A phenylalanine stands out from a helix of ribosome-binding factor A from Bdellovibrionales, an aromatic ring amid mostly charged and polar side chains. This protein was the target for a 66-residue helical minibinder.

Target sequence: MKNMGDGRRIARVEREIQATIAQFLIRGFKTPLPGLVTVASVKMPADLRAAKVYVSILGDEKQQDEALDLLQERAFEIQNYIGKELKMRYCPKLTFYLDHATEQVLKVEKILHELELERKANNPGEGSDESDDE

Starting binder sequence: NEAIYREIQRAAEQNPPEEWGDAGYQILEKYRSQLSSADYKELGERAMDLVQEMQERDEALEALNQ

Backbone model:
Amino acid sequence: MKNMGDGRRIARVEREIQATIAQFLIRGFKTPLPGLVTVASVKMPADLRAAKVYVSILGDEKQQDEALDLLQERAFEIQNYIGKELKMRYCPKLTFYLDHATEQVLKVEKILHELELERKANNPGEGSDESDDE
Amino acid sequence: NEAIYREIQRAAEQNPPEEWGDAGYQILEKYRSQLSSADYKELGERAMDLVQEMQERDEALEALNQ
């Protein structure tokens, strides 16, 4: 465990790497990645030898899979970019993961909508959205 | 892929620590058009592991000189 003070140093490095990868996504991919890709967070162990990069990808499942594969394919290139931009002597190994938080919310909303439709189908007297005085 | 990996290794070892990643990456890019996506990814991951091992050794030696 070398030159490690506390969690504040780790968090600062995590934020700098996050920002630097975001810069690479804007400029380093001449052909745009499928979907809208953002860097949601970076998590690093105390020894700073690895970095888990969580990305949010707004798109369908195919676009998410393709974007994640492209990011991981070029992980060594991105690591090299980080080392140069941040002047790091020891750069962490990068692994990319999907951040599924937004997708989970949309899945729940879809399920709730489908249950609402089933409820209306099972109660014919409530088929109208407006109240009538029959 | 072993011949390209050995070239990456030699290129990194011939340079100072701050250039290990870049030296290895330049070799990988030299062969990029001849590699499938899977092979490029594999060599990149192996190169990252190599540079990490070299950095660990260098860091250990630097700590002994404290």

In the starting model, the binder's second and third helices lay against the target helix bearing Phe76. The third continued past target Lys93, on a strand, to the target loops carrying Arg49, Arg89 and Tyr90. All structures and binding changes here were computed, and none was confirmed by measurement.

## Variant 1: R32A

The R32A variant was predicted to bind about as tightly as the starting design. Binder Arg32, on helix 2, had formed a salt bridge with target Glu77 while sitting near the like charge of target Arg74. Alanine kept no lasting contact, so an attraction and a repulsion disappeared together and may have cancelled. The starting sequence remained the working design.

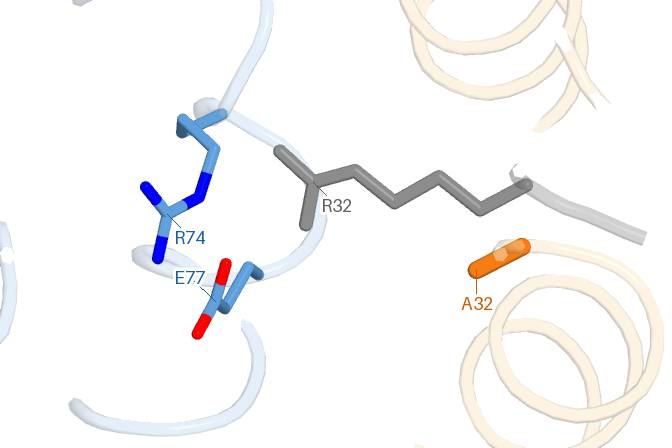
R32A beside target Arg74 and Glu77, with the old side chain in gray, the new one in orange and target residues in blue. Throughout, dashed lines are the polar contacts of just the one model drawn; the description keeps to bonds found in a majority of the models.

## Variant 2: D22H/D58E/E62Q

For the binder carrying D22H/D58E/E62Q, modelled association was on par with the working design. On binder helix 2, His22 kept a hydrogen bond to target Asn80 and rested against target Lys84, where aspartate had made a salt bridge. On helix 3, positions 58 and 62 gave up their salt bridges to target Arg89 and hydrogen bonds to target Tyr90. These polar links may have been worth little, though compensation among the substitutions was possible. None was kept.

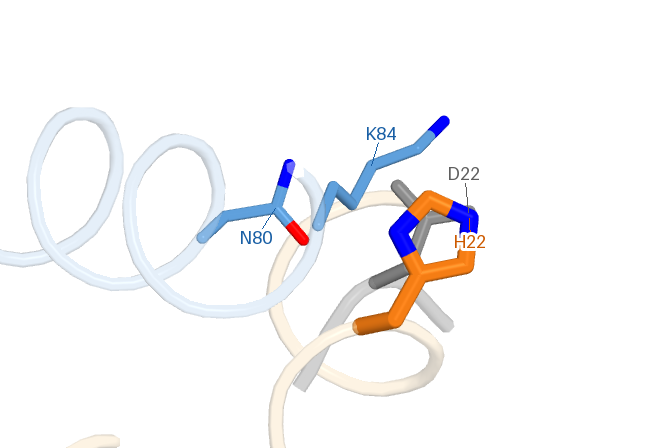
D22H with target Asn80 and Lys84.

## Variant 3: R32W/S37K/D49Q

Against the working design, R32W/S37K/D49Q lost heavily on predicted affinity. The substitutions removed the charges that paired binder Arg32 with target Glu77 and binder Asp49 with target Lys93, and put a long lysine where binder Ser37 had grazed target Glu73. The variant could not be placed reliably on the target, so its contacts offered no explanation. It was dropped.

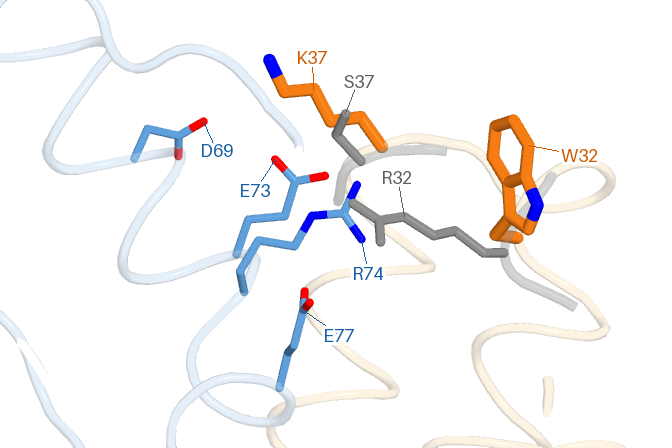
R32W and S37K near target Asp69, Glu73, Arg74 and Glu77.

## Variant 4: Y25F/L28S/Y40F

In the Y25F/L28S/Y40F variant, computed recognition of the target was poorer than in the working design. Binder Tyr25 had lain across target Phe76, Glu77 and Asn80, with a hydrogen bond to Glu77. Binder Leu28 had brushed Phe76, and binder Tyr40 had leaned on target Glu73.

No dependable arrangement emerged for the new complex. Losing the tyrosine hydroxyls or putting a small polar serine beside the target's ring could each have contributed, and the set was not retained.

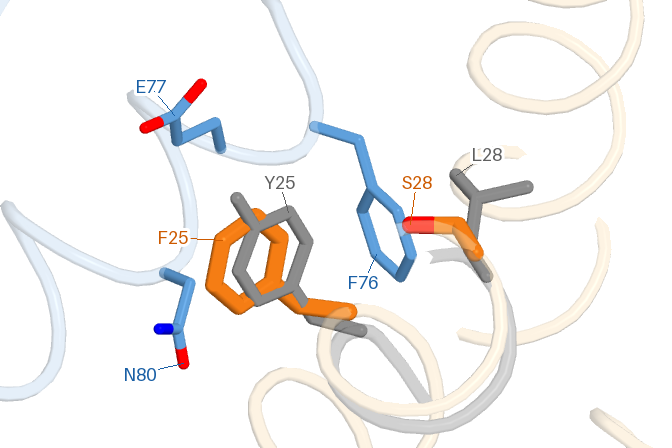
Y25F and L28S facing target Phe76, Glu77 and Asn80.

## Variant 5: M48W

The binder was changed by M48W, and predicted binding was impaired. Met48, on binder helix 3, had nestled among target Ala75, Phe76, Gln79 and Lys93, between helix and strand. With tryptophan, the binder's position became uncertain. A flexible, unbranched methionine can plausibly follow a recess that a rigid double ring cannot. Met48 stayed.

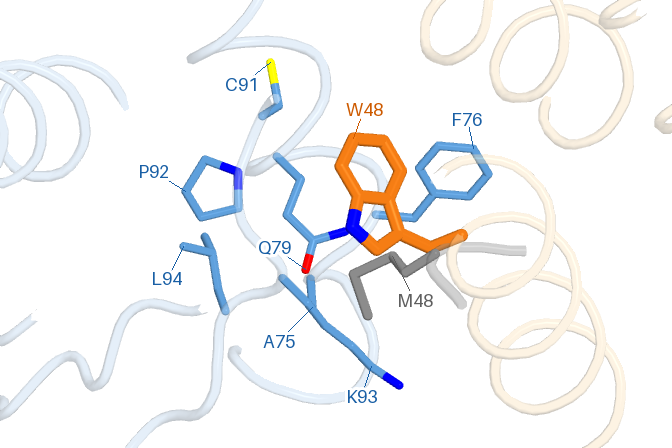
M48W among target residues including Ala75, Phe76, Gln79 and Lys93.

## Variant 6: M48W/D49Q/Q55M

The M48W/D49Q/Q55M variant was expected to bind less tightly than the working design. Besides enlarging binder position 48, it neutralized the partner of target Lys93 and replaced binder Gln55, which had rested on target Tyr90. The model gave no trustworthy new contacts. Because M48W had been unfavorable alone, the result said little about the other two substitutions, and all were set aside.

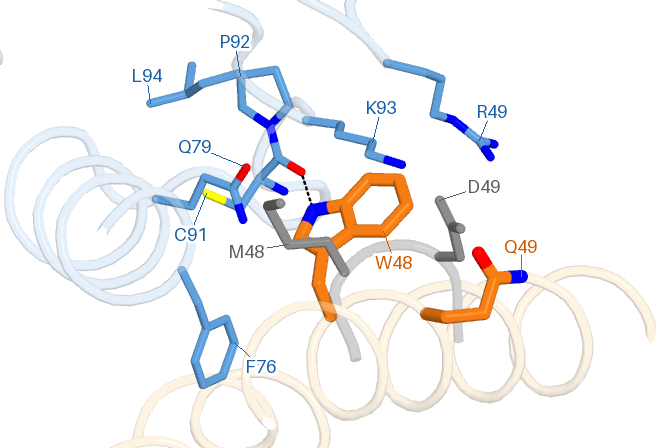
M48W and D49Q near target Arg49, Phe76, Gln79 and Lys93.

## Variant 7: Y25L/M48T/Q52Y

For the binder carrying Y25L/M48T/Q52Y, modelled association was disfavored relative to the working design. Binder Tyr25 and Met48, both in contact with target Phe76, became smaller. Binder Gln52, which had hydrogen-bonded to the backbone of target Arg49, became a bulky aromatic residue. Thinner coverage of Phe76 was a reasonable suspicion, but the complex was too uncertain to show it. The working design was unchanged.

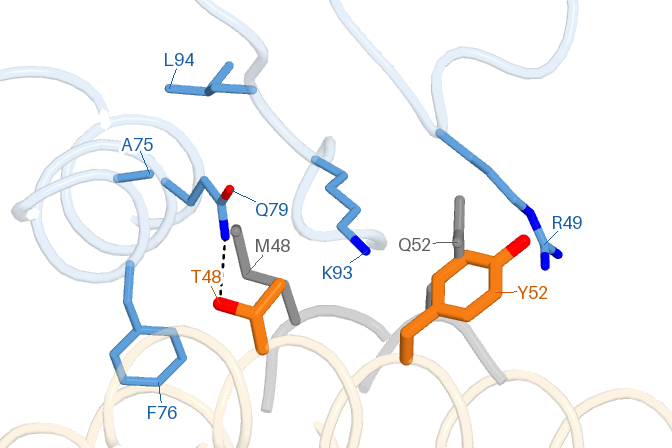
M48T and Q52Y with target Arg49, Ala75, Phe76, Gln79 and Lys93.

## Variant 8: W20R/G21N/D22N

Against the working design, W20R/G21N/D22N won on predicted affinity. On binder helix 2, Gly21 had only skimmed target Phe76 and Asn80. Asn21 now fitted against target Gln79, Asn80 and Cys91, with hydrogen bonds to Gln79 and the Asn80 backbone. An amide can both donate and accept hydrogen bonds, which suits such a polar patch.

Binder Asn22 kept the hydrogen bonds to target Asn80 but lost the salt bridge to target Lys84. Binder Arg20 just reached target Tyr90, whereas tryptophan had made no lasting contact. Elsewhere, packing on Tyr90 was gained by binder Pro17 and lost by binder Glu59, and binder Asp58 lost its salt bridge to target Arg89.

Asn21 made the most conspicuous new contacts, but its effect was not isolated. All three substitutions entered the working design.

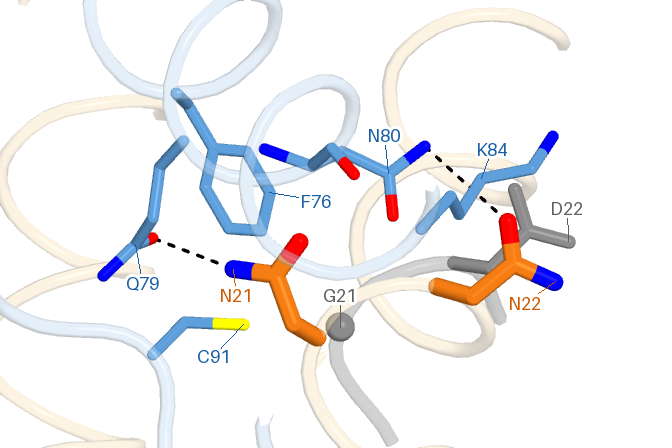
G21N and D22N with target Phe76, Gln79, Asn80, Lys84 and Cys91.

## Variant 9: M48T

In the M48T variant, computed recognition was far poorer than in the new working design. Threonine is short, polar and branched near the backbone, and probably could not fill the space that binder Met48 occupied among target Ala75, Phe76, Gln79 and Lys93. No reliable placement was available to check this. With both a larger and a smaller residue disfavored, the site appeared selective for shape, and methionine was retained.

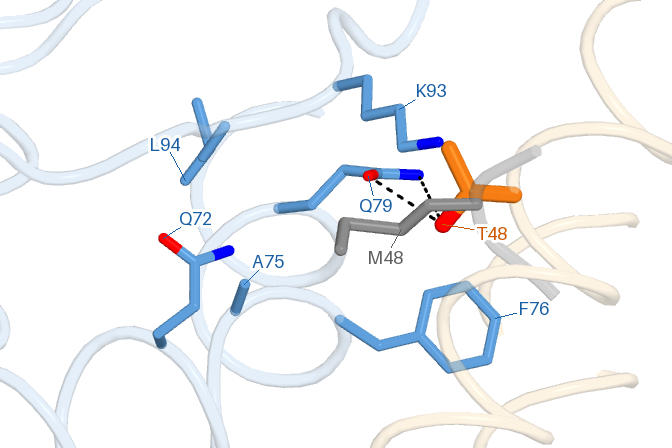
M48T amid target Gln72, Ala75, Phe76, Gln79, Lys93 and Leu94.

## Variant 10: S33D

The substitution S33D had no net effect on predicted binding. Position 33, on binder helix 2, made no persistent contact with the target as either serine or aspartate, so the added charge presumably had little to act on. It was not carried forward.

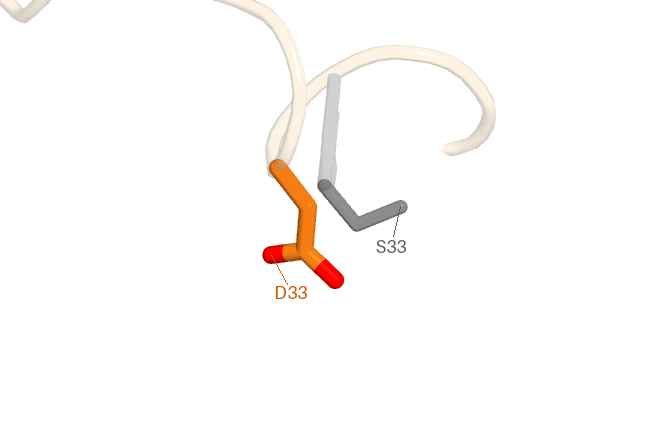
S33D, with no target residue close enough to be drawn.

## Variant 11: Q55E/E56W/D58M

The Q55E/E56W/D58M variant was predicted to bind much less tightly than the working design. This stretch of binder helix 3 had faced the target loops: Gln55 lay against target Tyr90, Glu56 made a salt bridge with target Arg49, and Asp58 hydrogen-bonded to the same tyrosine. Large nonpolar side chains and a relocated charge may have suited that surface poorly. The new geometry was unresolved, leaving no single substitution to blame, and the variant was discarded.

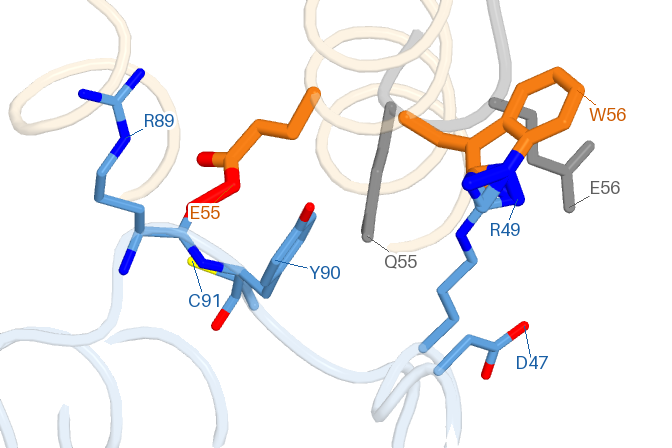
Q55E and E56W beside target Asp47, Arg49, Arg89, Tyr90 and Cys91.

## Variant 12: N22A/S37H/Y40W

For the binder carrying N22A/S37H/Y40W, modelled association was strongly disfavored relative to the working design. Alanine removed the amide through which binder Asn22 hydrogen-bonded to target Asn80. On binder helix 3, larger rings replaced Ser37, near target Glu73, and Tyr40, which lay against target Glu73 and Arg74. Lost hydrogen bonding and crowding were both possible causes, but the model settled on no credible complex. Nothing was kept.

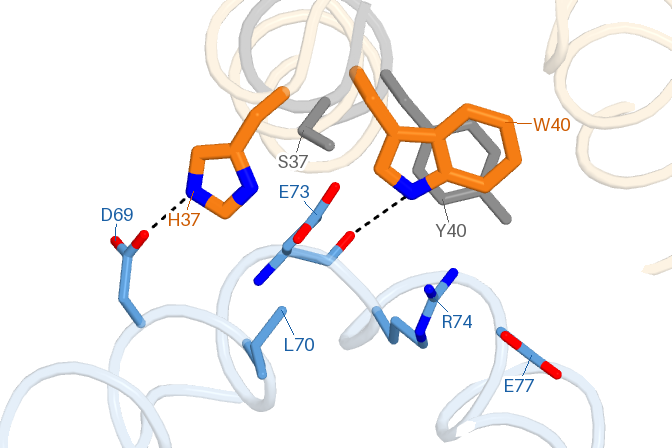
Y40W and S37H near target Asp69, Leu70, Glu73, Arg74 and Glu77.

## Variant 13: V51L

Against the working design, V51L won on predicted affinity by a wide margin. Val51, a turn along binder helix 3 from Met48, had made no stable contact with the target. The longer leucine lightly touched target Phe76 and Gln79. Meanwhile, binder Asn22 traded its side-chain hydrogen bond to target Asn80 for one to target Lys84.

Leucine may have extended the nonpolar cover around Phe76, although such light contacts did not fully explain so large a gain. V51L joined the working design.

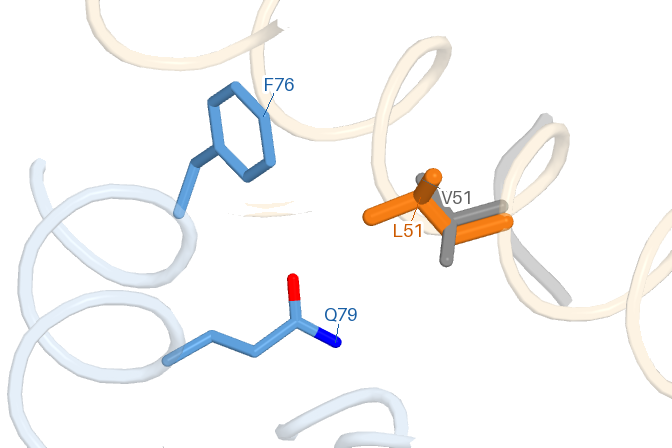
V51L next to target Phe76 and Gln79.

## Variant 14: D49Q

In the D49Q variant, computed recognition was about equal to that of the working design. A hydrogen bond from glutamine replaced the salt bridge between binder Asp49 and target Lys93, so a neutral polar partner seemed sufficient. This hinted that D49Q had not driven the losses in variants 3 and 6, though those began from an earlier sequence. Asp49 stayed.

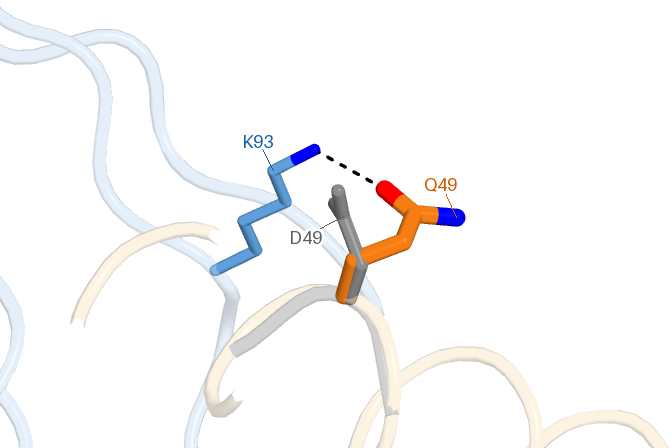
D49Q opposite target Lys93.

## Variant 15: E45Y

The binder was changed by E45Y, with no net effect on expected binding. Glu45, on binder helix 3, had hydrogen-bonded to target Gln72, whereas tyrosine spread over target Gln72, Ala75 and Lys93. The broader packing may simply have offset the lost hydrogen bond. The substitution was not adopted.

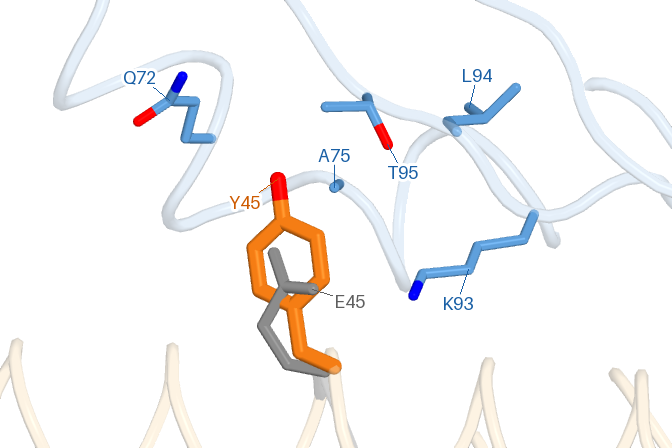
E45Y with target Gln72, Ala75, Lys93, Leu94 and Thr95.

## Variant 16: R20N/E45D/E59R

The R20N/E45D/E59R variant was predicted to bind far less tightly than the working design. Reversing the charge at binder position 59 replaced a salt bridge to target Arg49 with a hydrogen bond to the backbone of target Asp47. The shorter binder Asp45 only grazed target Gln72, and binder Asn20 no longer reached target Tyr90.

Binder Leu51 settled onto target Phe76, but binder Asn21 and Asn22 lost hydrogen bonds and binder Gln55 lost its packing on Arg49. A positive charge near that arginine was a plausible liability, though it was not tested alone. The set was rejected.

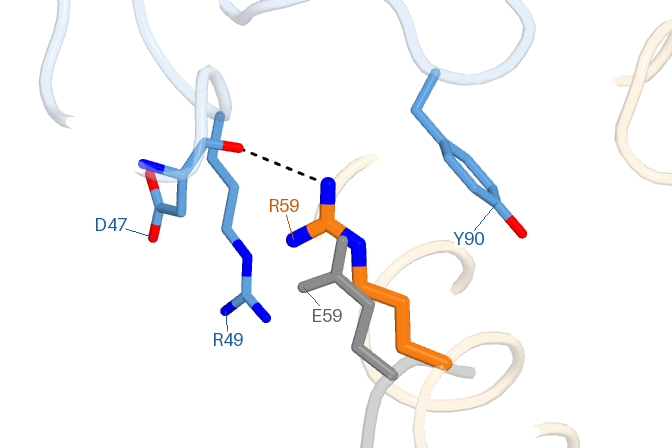
E59R near target Asp47, Arg49 and Tyr90.

## Variant 17: Q55V

For the binder carrying Q55V, modelled association was strongly disfavored relative to the working design. Binder Gln55 had lain against both target Arg49 and Tyr90, while valine reached only the tyrosine. Hydrogen bonds also disappeared from binder Gln52 to the Arg49 backbone, from binder Asp58 to Tyr90, and from binder Asn21 to the backbone of target Asn80.

Closer packing of binder Leu51 on target Phe76 and a restored bond from binder Asn22 to Asn80 did not compensate. Glutamine's reach probably helped seat helix 3 across both loops, and it was retained.

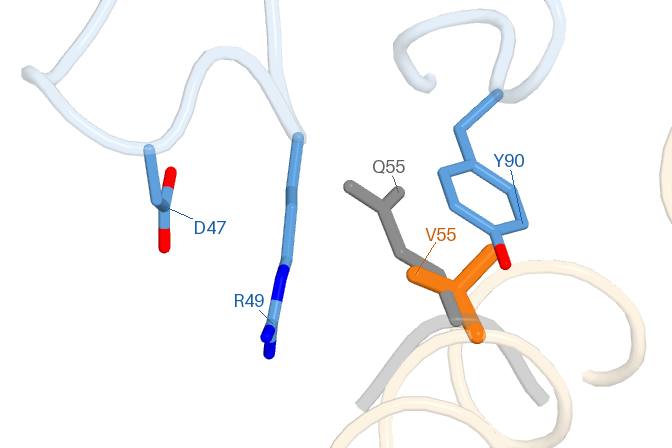
Q55V with target Asp47, Arg49 and Tyr90.

## Variant 18: E56Q

Against the working design, E56Q roughly tied on predicted affinity. Binder Gln56 lost the salt bridge to target Arg49 but still lay along that side chain, suggesting that charge at this position was dispensable, perhaps because binder Glu59 also paired with the arginine. Glu56 stayed.

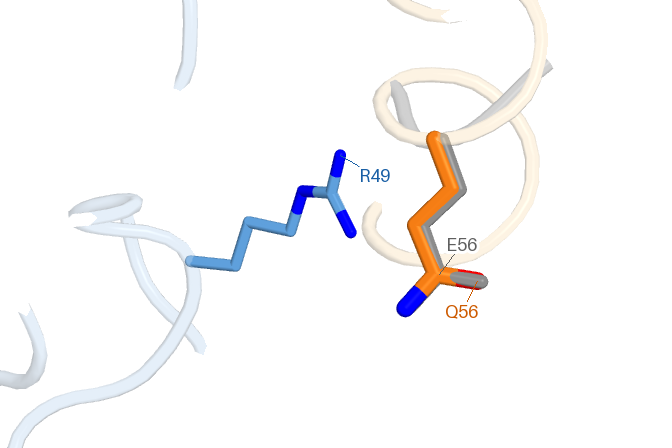
E56Q alongside target Arg49.

## Variant 19: Y25F/L51V/Q52E

In the Y25F/L51V/Q52E variant, computed recognition was far poorer than in the working design. Binder Phe25 preserved the packing on target Phe76, Glu77 and Asn80. Binder Val51 fell out of contact, and binder Glu52, whose carboxylate cannot donate a hydrogen bond, lost the link to the target Arg49 backbone. Contacts from binder Asn22, Ser37 and Gln55 to target Lys84, Glu73 and Arg49, respectively, also went.

Undoing V51L could have accounted for much of the loss, though the other substitutions were not cleared. The variant was not carried forward.

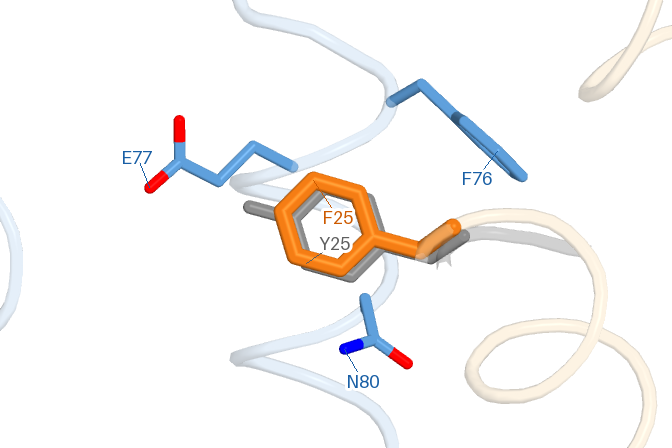
Y25F against target Phe76, Glu77 and Asn80.

## The resulting design

The best design overall was variant 13, which carried W20R/G21N/D22N/V51L. It was predicted to bind far better than the start, and its interface was modelled with confidence.

Final binder sequence: NEAIYREIQRAAEQNPPEERNNAGYQILEKYRSQLSSADYKELGERAMDLLQEMQERDEALEALNQ

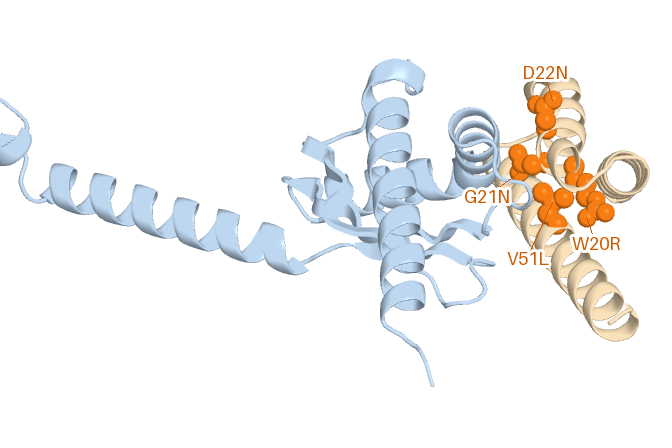
The whole final complex, with the target in pale blue, the binder in pale orange and side chains that differ from the start as orange spheres.

## What the target asked of a binder

The predictions favored a nonpolar surround for target Phe76, built from binder Tyr25, Leu28, Ala47 and Met48, with Leu51 at its edge. Single substitutions gave the firmest evidence: flexible methionine was preferred to tryptophan or threonine at binder position 48, leucine to valine at 51, and glutamine to valine at 55, where it spanned target Arg49 and Tyr90.

Grouped substitutions supported asparagines at binder positions 21 and 22, introduced with Arg20, against target Gln79, Asn80 and Lys84. More tentatively, they supported a hydrogen-bond donor at binder position 52 and an acid at 59, both facing target Arg49.

The salt bridges from binder positions 32, 49 and 56 could each be removed with little predicted effect, and broader packing at 45 brought no gain. The changes to avoid, according to the predictions, were short branched side chains at binder positions 48, 51 and 55, and tryptophan at 48. Tryptophan at 32, 40 or 56 and arginine at 59 also warranted caution, although each appeared only in disfavored combinations.